# Editing an antibody against a Clostridioides difficile DUF4250 protein

A tyrosine near the start of the target chain offers a binder two handles: an aromatic ring to lean on and a hydroxyl for hydrogen bonding. It sits in a largely polar, helical site on a DUF4250 domain-containing protein from Clostridioides difficile, and our binder is an antibody Fv. All structures and binding effects here come from computer prediction, not from laboratory measurement.

Target sequence: MDRYTFDNLPIKEQIQYINNKLLEGNTLTNTCKDIGIGRTTIRNRFKQHGYEFNPTKKLYISIIEVVELESSSKVVRATLAMTIL

Starting design: VH: EVQLQESGPSLVKPSQTLSLTCSVTGDSSTSGRVSWIRKFPGNKLEYMGYIYSDGSIQYHPSLKSRISITRDTSKNQYYLQLNSVTTEDTATYYCARGSMEYWGQGTSVTVSS VL: DIVLTQSPATLSVTPGDSVSLSCRASQSVGQYLHWYQQKSHESPRLLIKYASTLMSGIPSRFSGSGSGTDFTLSINSVETEDFGMYFCQQLAKGPGTFGGGTKLEIK

Co-folded model of the target and the binder:
């Protein structure tokens, strides 16, 4: 994907594109190189929007989505909501 | 609601630097990008470049040697500099926010001696 | 650079007519094409993103179709408020080039 196209996507679609490439077995390094964007730029951009790399799933996951995936536990949900504020 | 307004000189002499400001209000987000676009006489639009919320910048290749896009995040202002202007740089200049769903009113710039 | 060719250059119609505006790309842009409207003395307004997604607040008489190199903006039953310029823009490759525009005018 061209850098201009990528930067024109909504942030959630940018994250989905990166995560799809990771799921296909591509490295973050090669994915970023193909776009023409730095890995540090991607990490900082996604962090600004509340997304961080999850080393277990090997994907960028929202802090809020992690809470929802674990939402069968009331304790986890209450803690993250207080932190996000 | 997001509002953008361009400001700067309406007349610039050839060989000088054109300097424009885009003031953004009603935007509480640090996300997205600010783009600069110009419309020439005869209704031709040109995408000049953008600055993304993370500070990364992309320029139109034909302008890369003489364009500069910068910002002041504390003022929510975005700046365009175009060096060594000629009469061919006469245009209406716009700034746009996000995926270009929010546009300023535009500012008319004439390059003439 | 990807060249976008819009046709016709001018389209003269009576309110109530249905029209189609063409945008053709010199190479494939996939679905990465936007449509804008610009009325006299106004800024451009984004109508359709990604070839076919209608922006919020745009009347449903507007629609977009196509992919690759051939794209169409359709206006079903033109209203007097629709007269003005229409531009396409590709987002497949930097720089994001615009078409030359189509002027929609009253007959």
């Amino acid at each position: 994907m061209d850098r201009y196209t990528f930067d024109n996507l909504p942030i959630k679609e940018q994250i989905q594109y990166i995560n799809n490439k990771l799921l296909e077995g591509n490295t973050l390094t090669n994915t970023c190189k193909d776009i023409g964007i730095g890995r540090t730029t991607i990490r900082n951009r996604f962090k600004q929007h509340g997304y961080e790399f999850n080393p277990t799933k090997k994907l960028y996951i929202s802090i809020i989505e992690v809470v929802e995936l674990e939402s069968s536990s009331k304790v986890v949900r209450a803690t993250l909501a207080m932190t996000i504020l | 609601e997001v509002q953008l307004q361009e400001s700067g000189p309406s007349l610039v002499k050839p060989s000088q630097t054109l300097s424009l400001t885009c003031s953004v209000t009603g935007d509480s987000s640090t996300s997205g990008r600010v783009s600069w676009i110009r419309k020439f006489p005869g209704n031709k639009l040109e995408y000049m470049g953008y600055i993304y919320s993370d500070g990364s910048i992309q320029y139109h290749p034909s302008l890369k040697s003489r364009i500069s896009i910068t910002r002041d995040t504390s003022k929510n202002q975005y700046y365009l500099q175009l060096n060594s202007v000629t009469t061919e740089d006469t245009a209406t200049y716009y700034c746009a926010r996000g995926s270009m769903e929010y546009w300023g009113q535009g500012t008319s710039v004439t390059v003439s001696s | 650079d990807i060249v976008l060719t819009q046709s016709p250059a001018t389209l003269s119609v009576t309110p109530g007519d249905s029209v189609s505006l063409s945008c053709r790309a010199s190479q494939s842009v996939g679905q990465y094409l936007h449509w804008y409207q610009q009325k006299s003395h106004e800024s451009p307004r984004l109508l359709i993103k990604y070839a076919s997604t209608l922006m919020s607040g745009i009347p449903s008489r507007f629609s977009g179709s196509g992919s690759g190199t051939d794209f169409t903006l359709s206006i079903n039953s033109v209203e007097t408020e629709d007269f003005g310029m229409y531009f396409c823009q590709q987002l497949a490759k930097g720089p994001g080039t615009f078409g030359g525009g189509t002027k929609l005018e009253i007959k």

Binder residues are marked HC (heavy chain) or LC (light chain) and numbered sequentially along each chain; unmarked residues are the target's.

At the start, that tyrosine, Y4, is surrounded by HC Y47, HC Y50, LC Q89 and LC L91. The light chain also holds D2 and T5, while CDR-H2 reaches R3, D7 and Q14 and forms a salt bridge from HC D54 to R45.

Variant 1. The form carrying HC S99→T and LC G96→M is predicted to grip the target less tightly than the starting design. The original CDR3 residues only graze N8 and Y4, respectively. Added bulk may crowd those spots, but the variant has no reliable pose to confirm it.

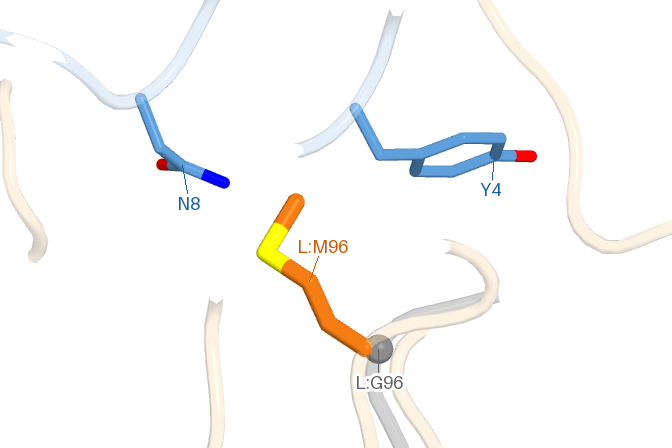
LC G96→M near Y4 and N8, with the old side chain gray, the new one orange and target residues blue. Throughout, dashed lines are the polar contacts of just the one model drawn; a bond that most other predictions lack is treated as absent in the text.

Variant 2. For predicted binding, HC S31→H with HC S56→L is very harmful. In the running best, HC S31 rests against H49 and HC S56 hydrogen-bonds to R3. Leucine's side chain cannot make such a bond, though the new contacts are uncertain and either edit could be responsible.

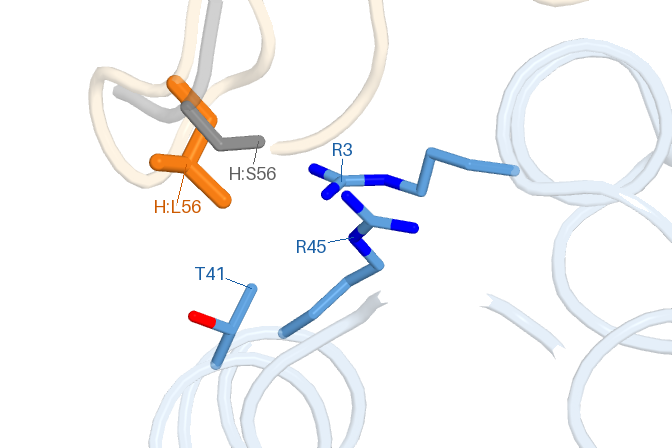
HC S56→L with target R3, T41 and R45.

Variant 3. LC G94→F leaves predicted affinity diminished versus the running best. The CDR-L3 glycine hydrogen-bonds to D2 through its backbone. The phenylalanine version cannot be placed with confidence, so the contacts leave the loss unexplained.

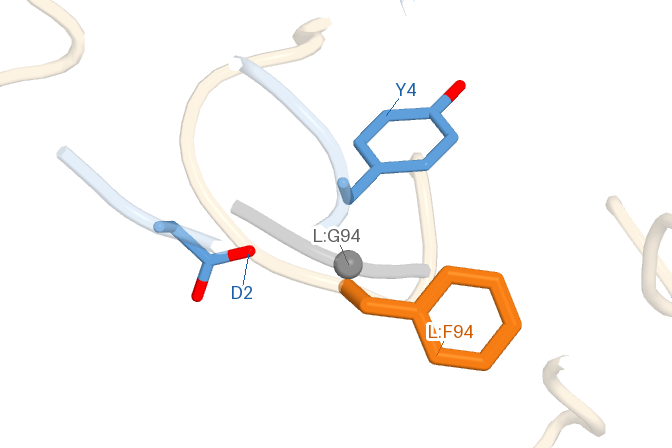
LC G94→F with target D2 and Y4.

Variant 4. Modelled binding after HC S53→T and HC Q58→E is much weaker. In CDR-H2, HC S53 brushes Q48 and H49, and HC Q58 lies against R3. A glutamate might suit that arginine but be repelled by nearby D7; without a dependable pose, this remains a guess.

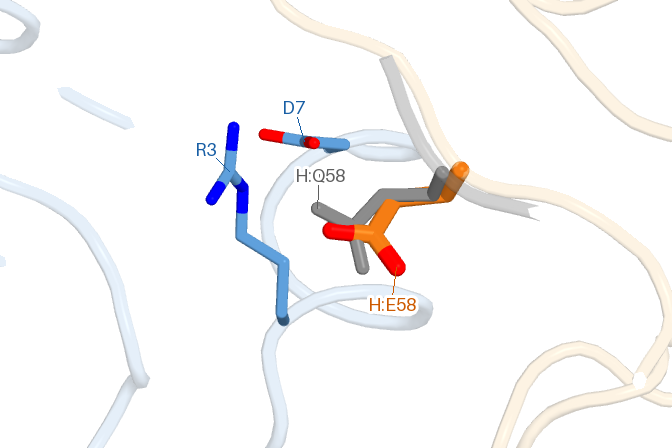
HC Q58→E with target R3 and D7.

Variant 5. If HC T30→Q and HC S99→Y are built in, the target is expected to find the binder a looser partner. The old residues make only glancing contact with Q48 and N8, respectively. Both replacements are larger and may not fit, although their positions are unresolved.

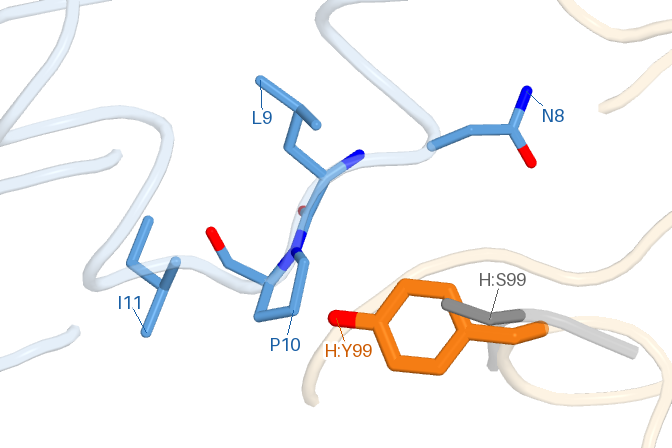
HC S99→Y with target N8, L9, P10 and I11.

Variant 6. Next come HC Y50→I and LC G96→S: predicted binding worsens sharply. HC Y50 presses against Y4 and D7 and hydrogen-bonds to D7, whereas LC G96 hardly reaches Y4. No trustworthy pose emerges, but losing both the tyrosine's ring and its hydroxyl is a plausible cause.

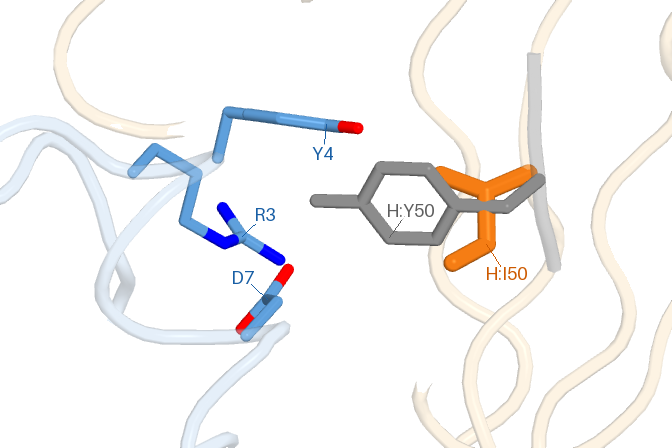
HC Y50→I with target R3, Y4 and D7, the variant overlaid on the earlier design's pose.

Variant 7. The form with HC S31→N and HC Y52→T is predicted to grip more tightly. Where serine leaned on H49, HC N31 hydrogen-bonds to the backbone of D7, N8 and L9, a job that suits an amide able to both donate and accept. HC T52 keeps the packing against D7 and R45 but gives up the bond to Q14. Elsewhere, the HC D54 backbone gains a bond to Q48, HC R33 and LC Y50 lose bonds to the target backbone, and HC Q58 leaves R3. The edits share the credit, and both enter the running best.

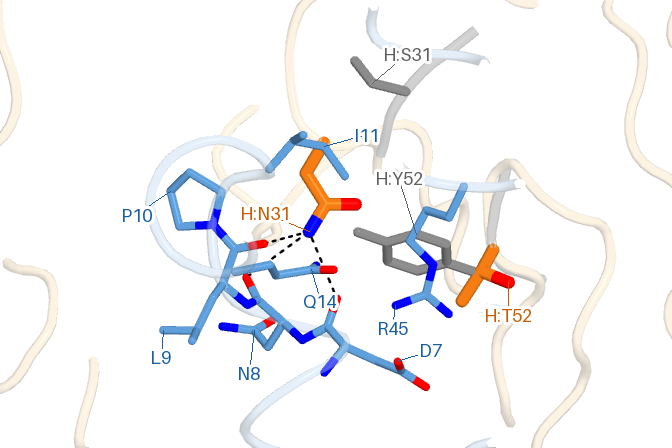
HC S31→N and HC Y52→T with target D7 to I11, Q14 and R45, the old binder overlaid on the new pose.

Variant 8. For computed binding, HC S53→V with LC K93→N is highly damaging. HC S53 now hydrogen-bonds to H49, while LC K93 in CDR-L3 skims D2, Y4 and T5. Valine's lack of a hydroxyl may matter, but the variant gives no clear pose.

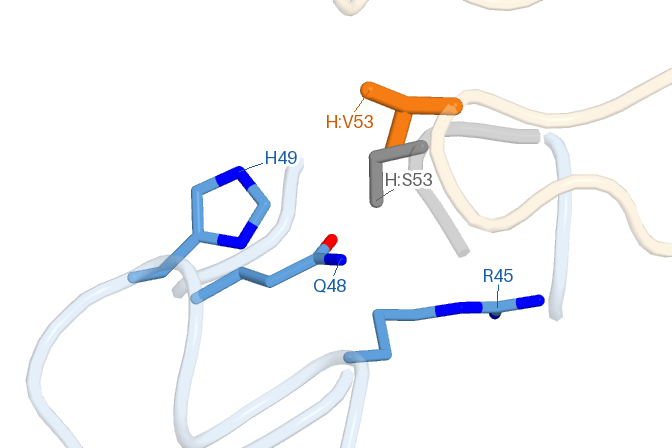
HC S53→V with target R45, Q48 and H49.

Variant 9. With HC N31→Y and LC H34→Y, predicted affinity falls below the running best. HC Y31 trades the backbone bonds for faint contact with I11 and H49, and LC Y34 in CDR-L1 loses the histidine's light touch on N8. HC R33, HC Y47 and LC Y50 find new hydrogen bonds, apparently too little compensation, while LC Q89 loses its bond to Y4.

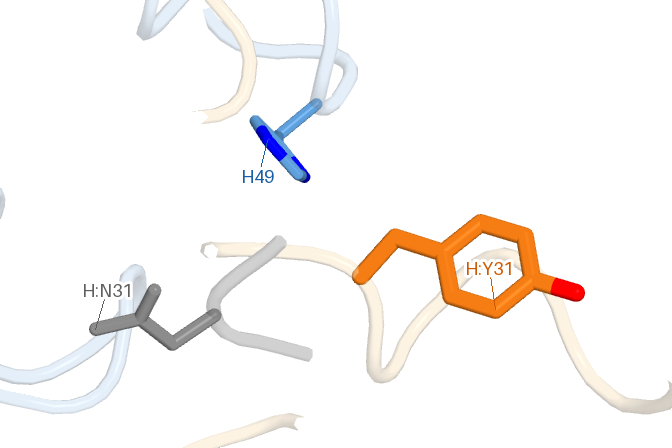
HC N31→Y with target H49, the old binder overlaid on the new pose.

Variant 10. Predicted binding after HC S28→E and HC N31→Y is weaker. HC position 28 makes no lasting contact before or after, and HC Y31 loses the asparagine's hold on D7, N8 and L9. Two setbacks sharing this tyrosine suggest that the amide matters, though neither isolates it.

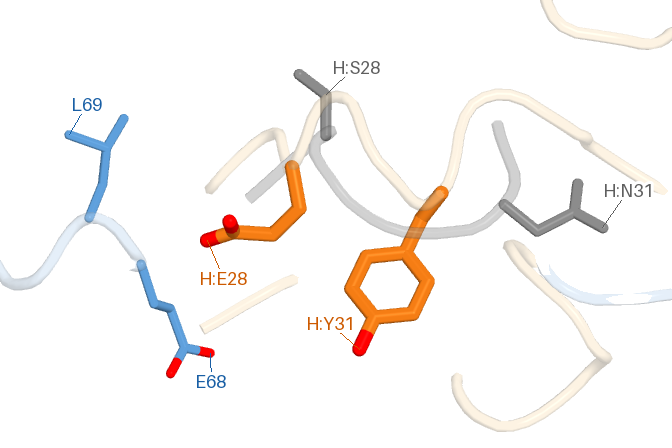
HC N31→Y and HC S28→E with target E68 and L69, the old binder overlaid on the new pose.

Variant 11. If HC S53→Y and LC Y50→T are introduced, the binder is expected to be a far looser partner. The edits replace the serine bonded to H49 and the CDR-L2 ring lying against L9. Either loss could hurt, and the new arrangement is too uncertain to tell which.

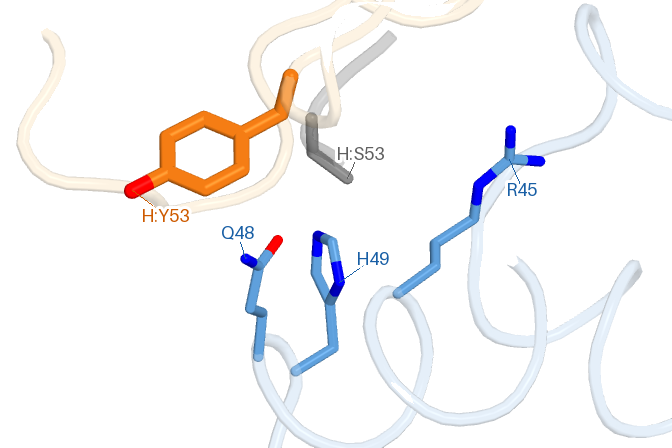
HC S53→Y with target R45, Q48 and H49.

Variant 12. Here the edit is HC T30→G: predicted binding holds about level. Threonine just grazes I11 and glycine just grazes H49, so this CDR-H1 side chain probably contributes little. The running best keeps threonine.

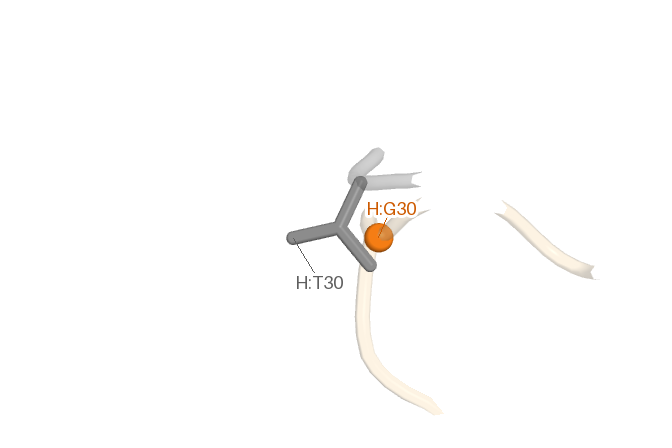
HC T30→G, with no target residue near enough to draw.

Variant 13. The LC Q89→E form is predicted to grip the target more tightly. This CDR-L3 position hydrogen-bonds to Y4 both before and after, so the contacts alone do not explain the gain. A charged carboxylate may accept the tyrosine's hydrogen bond more strongly than an amide does. The edit is carried forward.

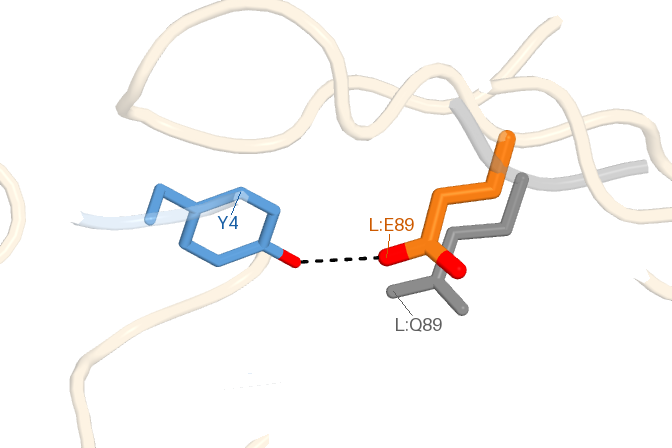
LC Q89→E with target Y4.

Variant 14. For modelled binding, HC R33→M with LC G94→F is beneficial. In CDR-H1, methionine keeps the arginine's packing against N8 without its hydrogen bond, and HC S99 exchanges a bond to the N8 backbone for one to its side chain. LC F94 gives up the backbone bond to D2 and settles against Y4, while LC E89 loses its bond to Y4. The same phenylalanine hurt in variant 3, so its value may depend on HC M33 or the intervening edits, or methionine may supply the gain. Both edits join the running best.

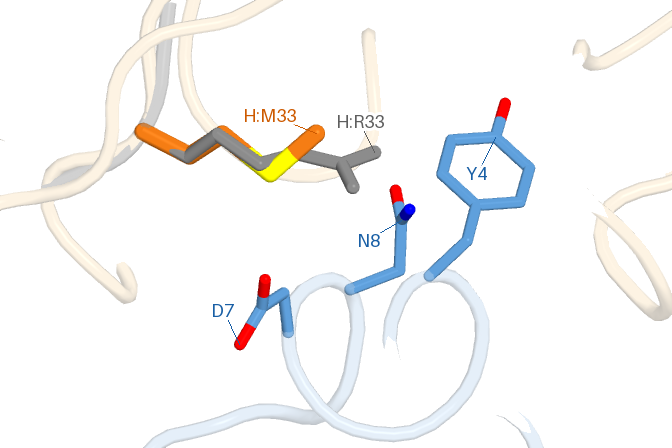
HC R33→M with target Y4, D7 and N8.

Variant 15. HC D54→V with LC Y32→L leaves predicted affinity far below the running best. Valine loses the salt bridge to R45 and only brushes R3 and T41, while the CDR-L1 leucine meets L9 instead of T5. The binder shifts: HC T52 and LC Y50 gain contacts, but HC N31 lets go of N8, L9 and I11. Either original residue may help fix the binder's orientation.

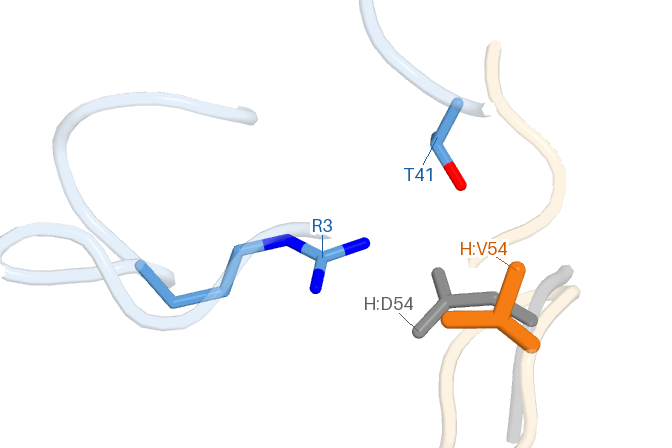
HC D54→V with target R3 and T41, the old binder overlaid on the new pose.

Variant 16. Computed binding after HC D54→R is much weaker. The arginine lies against N44 instead of pairing with R45. HC T52 also loses R45 and HC S53 loses its bond to H49, despite some new contacts elsewhere. This lone edit suggests that a negative charge facing R45 steadies this stretch of CDR-H2.

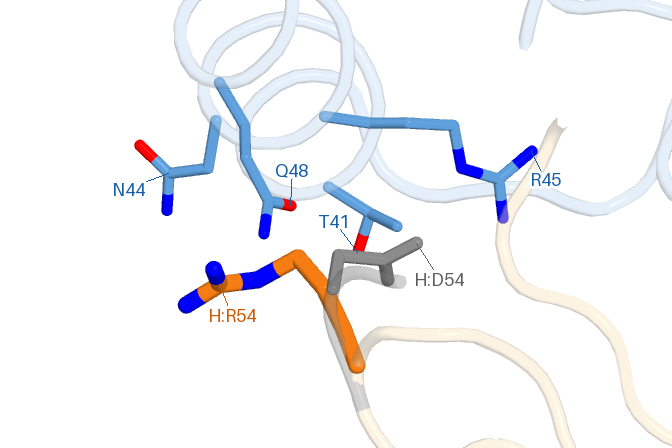
HC D54→R with target T41, N44, R45 and Q48.

Variant 17. If HC Y50→S and HC D54→F are made, the target is expected to find a much looser partner. The pair removes both the ring against Y4 and D7 and the charge facing R45. No convincing pose remains, so their separate costs are unknown.

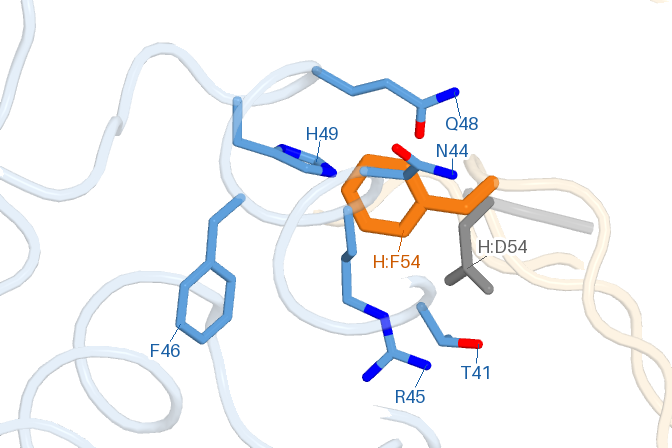
HC D54→F with target T41, N44, R45, F46, Q48 and H49, the variant overlaid on the earlier design's pose.

The overall best is variant 14, which carries HC S31→N, HC R33→M, HC Y52→T, LC Q89→E and LC G94→F. It is predicted to bind far better than the start, with a confidently modelled interface.

Final design: VH: EVQLQESGPSLVKPSQTLSLTCSVTGDSSTNGMVSWIRKFPGNKLEYMGYITSDGSIQYHPSLKSRISITRDTSKNQYYLQLNSVTTEDTATYYCARGSMEYWGQGTSVTVSS VL: DIVLTQSPATLSVTPGDSVSLSCRASQSVGQYLHWYQQKSHESPRLLIKYASTLMSGIPSRFSGSGSGTDFTLSINSVETEDFGMYFCEQLAKFPGTFGGGTKLEIK

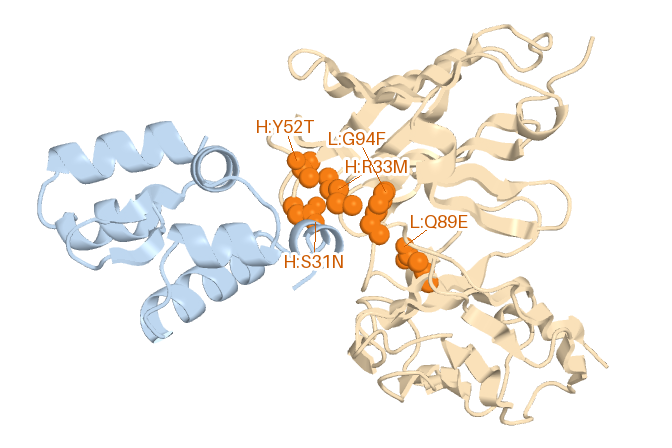
The final complex, with the target pale blue, the binder pale orange and side chains that differ from the start as orange spheres.

What does this target want? Around Y4, the predictions favor aromatic company from HC Y47, HC Y50 and, in the final setting only, LC F94. They also prefer glutamate at LC 89, although its bond to Y4 does not persist. Along D7 to L9, they favor an amide at HC 31 to bind the backbone, with HC M33 and a small, polar HC S99 against N8. T5 is held by the ring of LC Y32 and the CDR-L3 backbone.

In CDR-H2, they favor aspartate at HC 54 opposite R45, flanked by small hydroxyl-bearing residues: HC T52 against D7 and R45, HC S53 at H49 and HC S56 at R3. The clearest thing to avoid is reversing the charge at HC 54. Paired edits also argue, less directly, against hydrophobic residues there, against extra bulk at HC 31, 53, 56 and 99, and against removing the ring of HC Y50.